How do you hold on to a surface that offers mostly grease? The target here, a HIRAN domain-containing protein from Hydrogenophilales, begins with a helical stretch rich in leucine, isoleucine and alanine. Such side chains cannot form hydrogen bonds, so a binder has to recognize them by shape, while finding partners for any polar groups it buries. All structures here are models, and computation, not experiment, decides whether a change strengthens, weakens or maintains binding.

The target sequence: MIRRDFIKNIASLLGLGALPVAVQAREAATRRHLIQQCPLAGFQYHEGEALWSQMSAGNRLELIREPANPFDANAIRIDWNGHKLGYIPRIQNQAAARLLDEGTRLEARIGRLETHSNPWNRMEVEVWLVV

The starting design, a helical minibinder of 79 residues: SDEAVDRFFENASFREKRAFMVAHPEKTVRYIERMSKKFGLSKELTQAMADVARANADPKAPKEARRLQRKLAKLLEQQ

Predicted structure:
């Protein structure tokens, strides 16, 4: 970890978000950058079906790191309003997991919801960098 | 131990670090102080970060925490 990473990580932990210079210059207009779109892994195994009628595209999702997950040390759990929906796919989670572990502010949203027989095609997750 | 706290901050999730800061503000402050010394951060900046960490752990002082966060943000702008 280098000095810049420490400052970024600790500022985020302390509630400041992105780098202070960029944040103060943009205090009236927070910037968000889409960095990833992916399916939701494991939708059929969790609460998503029971909650289907309550969810809409654009809804916020929670990104919850599970570094102690015995199947994947890079696991990122996806919750909606405190209810488990599934995970970021293992093959697509490494960069986001590193960013979260370094204290970078990431936000997730429902990008697309479609009724589909294949659970893999039901929800698209968007991951956004907040600066 | 200091080593255990350092490993925790290197490996823990953002949410786990936040929970730890609330539960153990003084251990968090000591971590900030060690890392600040390692990276040569000013005493003023280090104290501002410590002040925010302590205030974040106090659920009865949310306005003070926000005030200290704004103070820290201004100091970081000067870096």

Every mutation is made in the binder, and each variant is compared with the working design, the best one so far.

What happens with lysine in place of Ile32, histidine in place of Gln69, isoleucine in place of Leu76 and arginine in place of Glu77?

Result: The variant comes out far behind in the prediction, with no reliable bound structure. In the starting design, Ile32 rests against target Ile10, and Gln69 hydrogen-bonds to the backbone of target Leu14. A charge in that greasy contact, or a ring with different reach, could be costly, but the mutations cannot be judged separately.

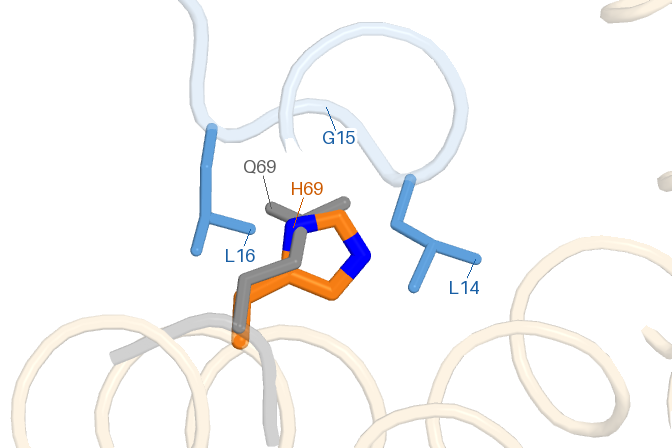
Histidine in place of Gln69, overlaid near target Leu14, Gly15 and Leu16, with the old side chain gray, the new one orange and target residues blue. Dashes in these pictures mark polar contacts in a single prediction; only those that persist from model to model count as bonds in the text.

How about aspartate in place of Arg18, leucine in place of Ile32, phenylalanine in place of Met49 and histidine in place of Leu76?

Result: It ranks far worse, and its placement is uncertain. Met49 lies against target Leu14, where a rigid ring may fit less easily than a flexible chain. Aspartate also brings a charge close to target Leu13.

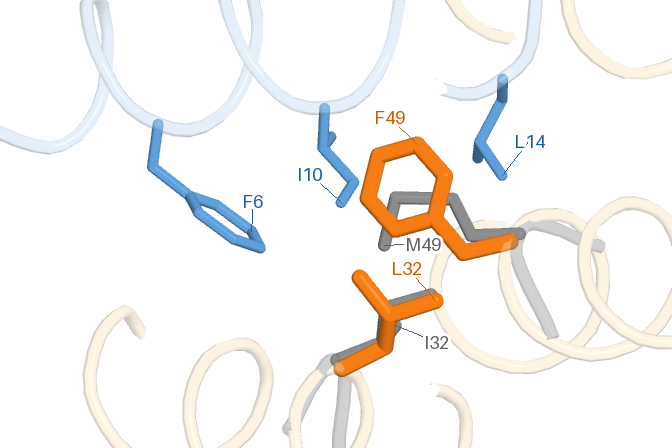
Phenylalanine in place of Met49 and leucine in place of Ile32, overlaid near target Phe6, Ile10 and Leu14.

What about histidine in place of Lys17, isoleucine in place of Met21, methionine in place of Phe39 and threonine in place of Lys74?

Result: Predicted affinity decreases sharply, and no trustworthy complex emerges. Lys17 and Met21 both reach target Leu13, and shorter replacements may cover it poorly. Phe39, which meets the start of the target chain, changes too, so the cause stays open.

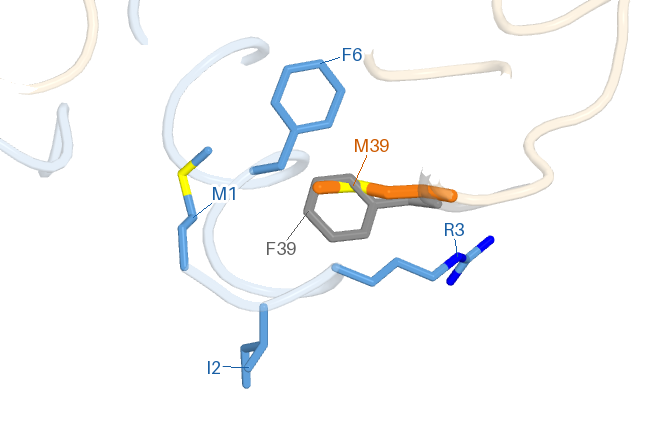
Methionine in place of Phe39, overlaid near target Met1, Ile2, Arg3 and Phe6.

What comes of methionine in place of Arg18 and leucine in place of Asn56?

Result: The pair is predicted to improve binding and becomes the working design. Arg18, in the second helix, only grazed target Leu13, whereas methionine nestles among target Leu13, Ala18, Val21 and Ala22. In the fourth helix, Asn56 hydrogen-bonded to the backbone of target Leu14. Leucine trades that bond for nonpolar contact with target Leu14, Leu19 and Ala22, and its own backbone bonds to target Arg26.

The binder shifts, with Phe14 reaching target Val21 while Leu72 and Ala73 leave target Leu16. Better coverage of the hydrophobic surface probably explains the gain, which belongs to the pair.

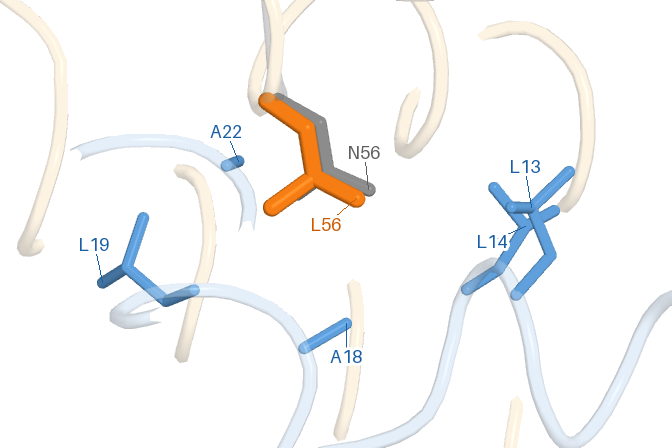
Leucine in place of Asn56, with the old binder overlaid, near target Leu13, Leu14, Ala18, Leu19 and Ala22.

What follows from tyrosine in place of Ser1, leucine in place of Phe8, glycine in place of Ala12 and glutamate in place of Ala73?

Result: This variant ranks better, and all four mutations carry forward. None of the old residues held a steady contact. Leu8 now sits against target Ala57, Tyr1 and Glu73 only brush the target, and Gly12 stays clear.

Unchanged residues gain more. Binder Asp2 meets target Arg112 and hydrogen-bonds to the backbone of target Leu113, while binder Glu3 bonds to target Trp52. The first helix seems to settle onto a second, more polar patch, though no single mutation can be credited.

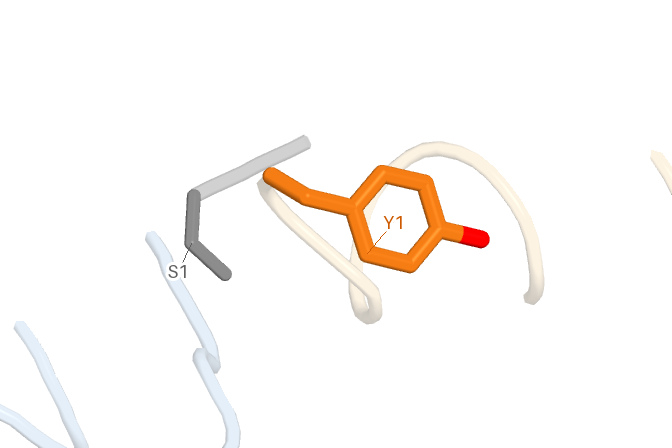
Tyrosine in place of Ser1, with the old binder overlaid and no target residue near enough to draw.

How does the design fare with asparagine in place of Asp2, tyrosine in place of Arg7, isoleucine in place of Phe20 and histidine in place of Leu76?

Result: It falls far behind in the prediction, without a dependable binding position. Arg7 hydrogen-bonds to the backbone of target Trp52 and Met55, an arrangement tyrosine is unlikely to copy. Asparagine removes a negative charge beside target Arg112, and histidine makes the contact with target Ile7 and Ala11 more polar. Any of these could contribute.

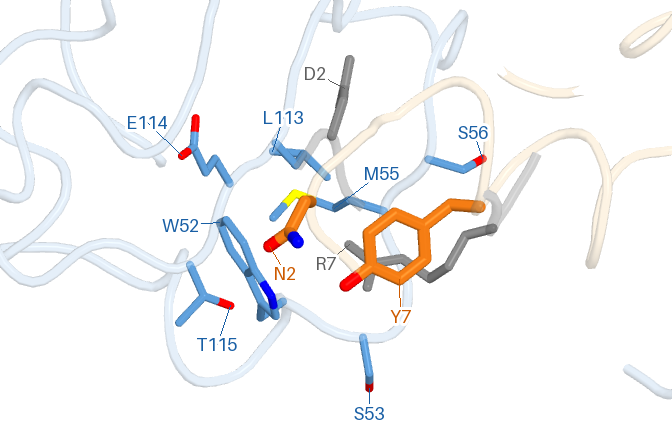
Tyrosine in place of Arg7 and asparagine in place of Asp2, overlaid near target Trp52, Ser53, Met55, Ser56 and Leu113 through Thr115.

What is the effect of leucine in place of Arg7 and asparagine in place of Arg15?

Result: The pair is predicted to impair binding severely, and the model cannot place the binder with confidence. Leucine's side chain cannot donate the hydrogen bonds that Arg7 makes, and asparagine may be too short to keep the bond from Arg15 to target Gln24. Both replacements of Arg7 suggest that its long, polar side chain matters, but neither is made alone.

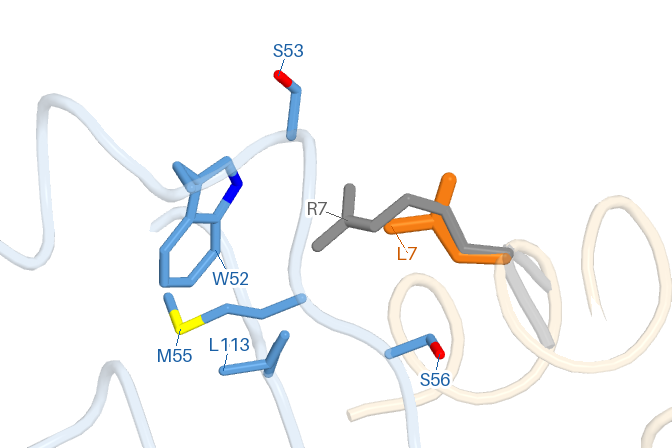
Leucine in place of Arg7, overlaid near target Trp52, Ser53, Met55, Ser56 and Leu113.

What happens with glutamate in place of Ala4, glutamate in place of Ala23, tyrosine in place of Met35 and leucine in place of Phe39?

Result: Predicted affinity drops steeply. Tyr35 and Leu39 keep their predecessors' partners, and Glu23 even gains a salt bridge to target Arg109. But Ala4 fitted against target Ser56, Ala57 and Leu113, with a backbone-to-backbone bond to Ala57. Glu4 loses that bond and bonds to the backbone of target Leu113, while binder Asp2 and Glu3 lose their bonds to target Leu113 and Trp52, respectively. The larger side chain plausibly displaces its neighbors.

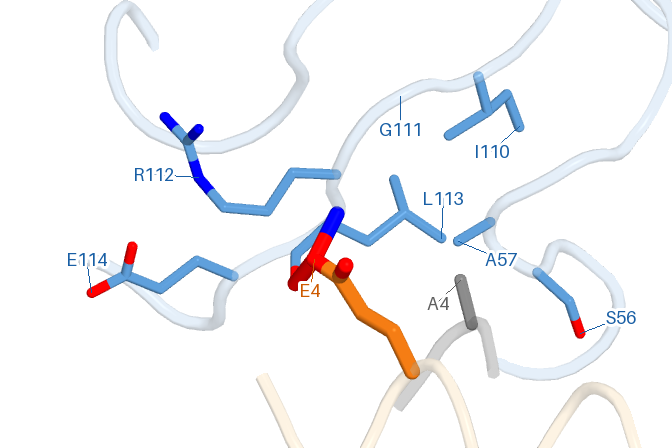
Glutamate in place of Ala4, near target Ser56, Ala57 and Ile110 through Glu114.

How about phenylalanine in place of Leu8 and lysine in place of Gln79?

Result: The variant ranks much worse. Restoring Phe8 gives up the contact with target Ala57, and Lys79 loses glutamine's hydrogen bond to target Arg3, perhaps through charge repulsion. Binder Glu3 also lets go of target Trp52 and Leu113, so the polar patch appears to loosen again.

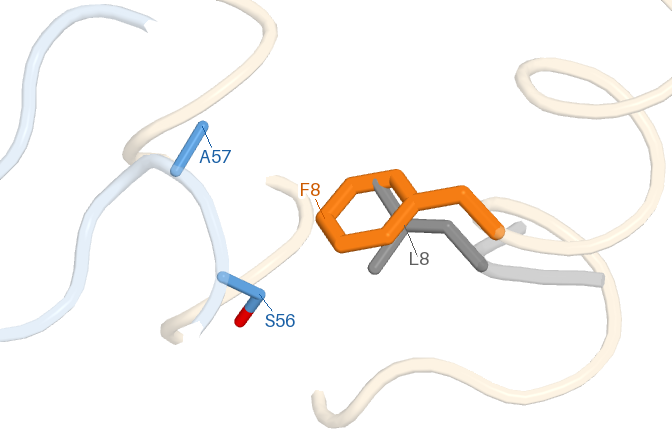
Phenylalanine in place of Leu8, near target Ser56 and Ala57.

What about lysine in place of Val22, leucine in place of Phe39, phenylalanine in place of Leu41 and glutamate in place of Leu56?

Result: The prediction puts it far behind and gives no credible complex. Val22 touches target Ala25 and Arg26, so lysine would bring like charges together. Glutamate would put a charge against target Leu14 and Ala22, and Phe41 may crowd target Phe6 and Ile7. These are suspects only.

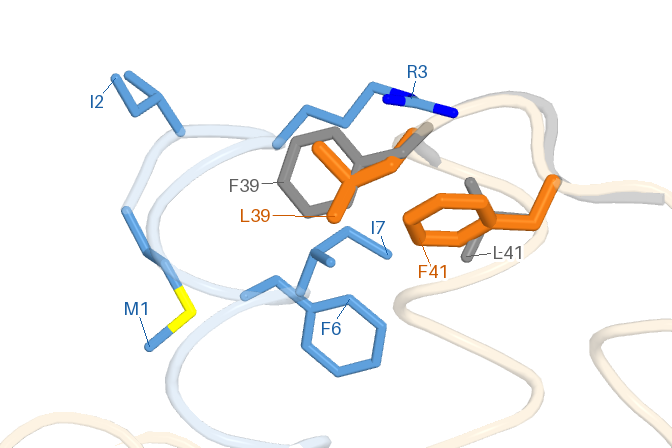
Leucine in place of Phe39 and phenylalanine in place of Leu41, overlaid near target Met1, Ile2, Arg3, Phe6 and Ile7.

What comes of aspartate in place of Glu16 and lysine in place of Arg66?

Result: Predicted affinity increases, making this the working design. Position 16 has no lasting contact before or after. In the fifth helix, Arg66 lay against target Leu16, and lysine reaches target Leu19 as well. Its slimmer, flexible chain may suit those leucines better, although a contribution from Asp16 cannot be excluded.

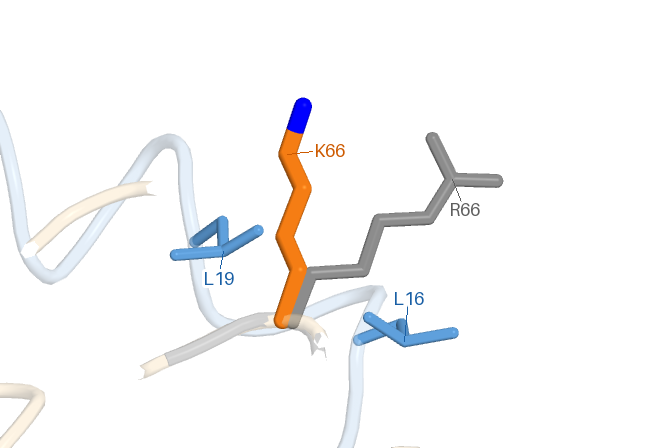
Lysine in place of Arg66, near target Leu16 and Leu19.

What follows from alanine in place of Ser36 and valine in place of Pro62?

Result: The ranking is about level, so the working design stays. Neither position steadily touches the target with either side chain, which fits the lack of effect.

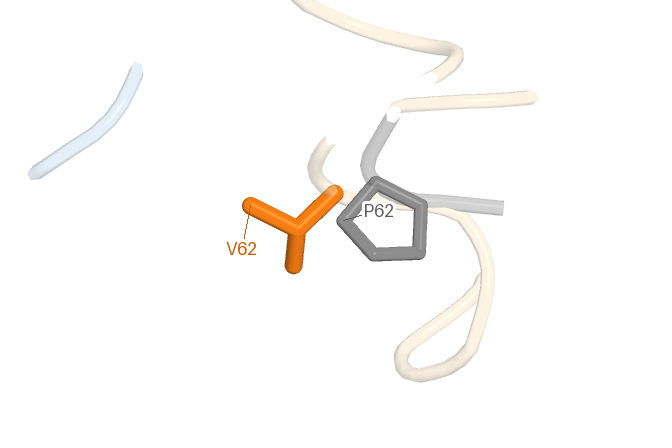
Valine in place of Pro62, with no target residue near enough to draw.

How does the design fare with tryptophan in place of Lys17, tyrosine in place of Met18, aspartate in place of Leu56 and tryptophan in place of Gln69?

Result: These mutations are predicted to impair binding greatly, and the bound arrangement is unresolved. Large rings replace flexible chains around target Leu13, Leu16 and Leu19, and may not fit. Gln69's bonds to the backbone of target Leu14 and Gly15 are at risk, and position 56 again carries an acid toward nonpolar neighbors.

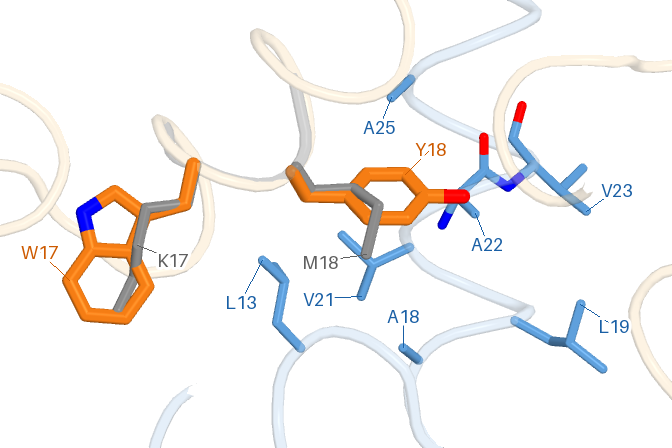
Tyrosine in place of Met18 and tryptophan in place of Lys17, overlaid near target Leu13, Ala18, Leu19, Val21, Ala22, Val23 and Ala25.

What is the effect of glutamate in place of Lys43 and valine in place of Pro62?

Result: Predicted binding is essentially unchanged, and neither mutation is kept. The charge reversal at position 43 involves no steady target contact, and Val62 only skims target Arg26.

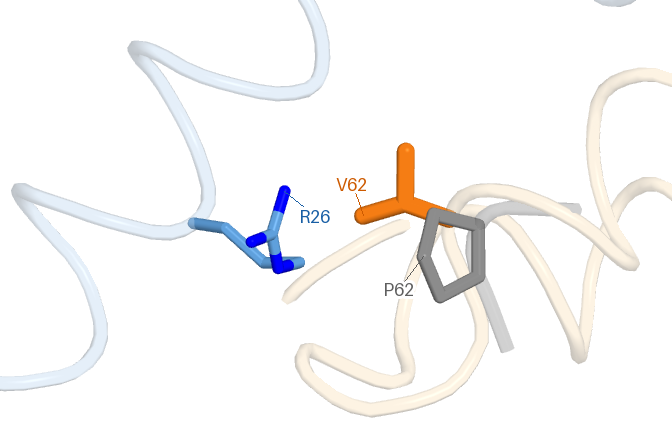
Valine in place of Pro62, near target Arg26.

What happens with phenylalanine in place of Leu8 and valine in place of Phe20?

Result: The variant ranks far worse, with no convincing docked structure. Phe20 rests on target Ala57, which Leu8 lightly touches, and valine may be too short to reach it. Phe8 has now returned in two poorly ranked variants, casting suspicion on it without isolating it.

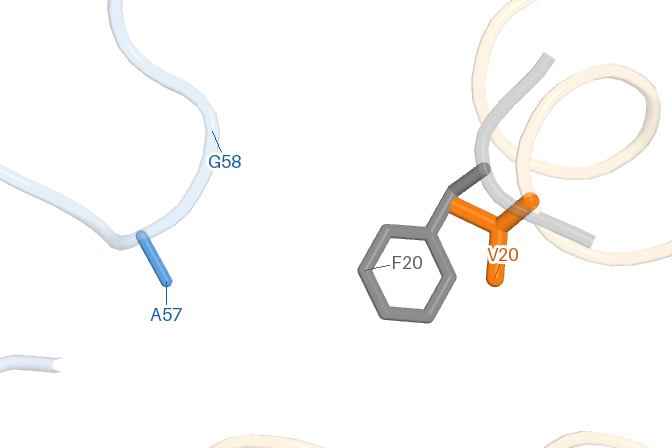
Valine in place of Phe20, near target Ala57 and Gly58.

How about tyrosine in place of Phe9, histidine in place of Phe20, alanine in place of Phe39 and serine in place of Asp58?

Result: The prediction is roughly a tie, and the working design stands. Tyr9 keeps the contact with target Leu13, and position 58 still just grazes target Arg26. His20 nearly loses target Ala57, while Ala39 keeps target Arg3 but gives up Ile2 and Phe6. Neither Phe20 nor Phe39 therefore seems essential, at least in this combination.

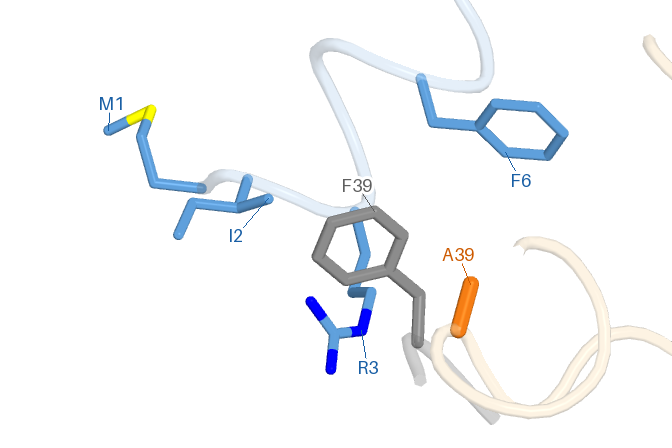
Alanine in place of Phe39, near target Met1, Ile2, Arg3 and Phe6.

The best design overall carries Tyr1, Leu8, Gly12, Asp16, Met18, Leu56, Lys66 and Glu73. It ranks far better than the start, and its interface is predicted with confidence.

The final sequence: YDEAVDRLFENGSFRDKMAFMVAHPEKTVRYIERMSKKFGLSKELTQAMADVARALADPKAPKEAKRLQRKLEKLLEQQ

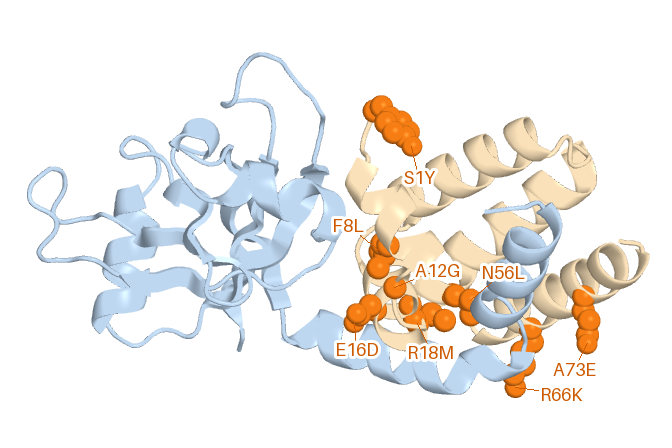
The whole final complex, with the target pale blue, the binder pale orange and side chains that differ from the start as orange spheres.

So what does this target want? The predictions favor nonpolar coverage of its helical stretch, with binder Met18 against target Leu13, Val21 and Ala22, and binder Leu56 against target Leu14 and Ala22. Binder Ile32, Met21 and Met49 fill out that surface. At its edge, they favor a slim Lys66 along target Leu16 and Leu19, and Gln69 bonding to the target backbone.

On the second patch, they favor a small Ala4 and an aliphatic Leu8 near target Ala57, with binder Asp2, Glu3 and Arg7 supplying hydrogen bonds around target Trp52, Met55 and Leu113. Binder positions 36, 43 and 62 look tolerant, and position 39 can apparently be small. Since mutations always came in groups, the warnings are inferences: avoid charges in the hydrophobic center, bulky rings where flexible chains already fit, and new contacts that displace the first helix's hydrogen bonds.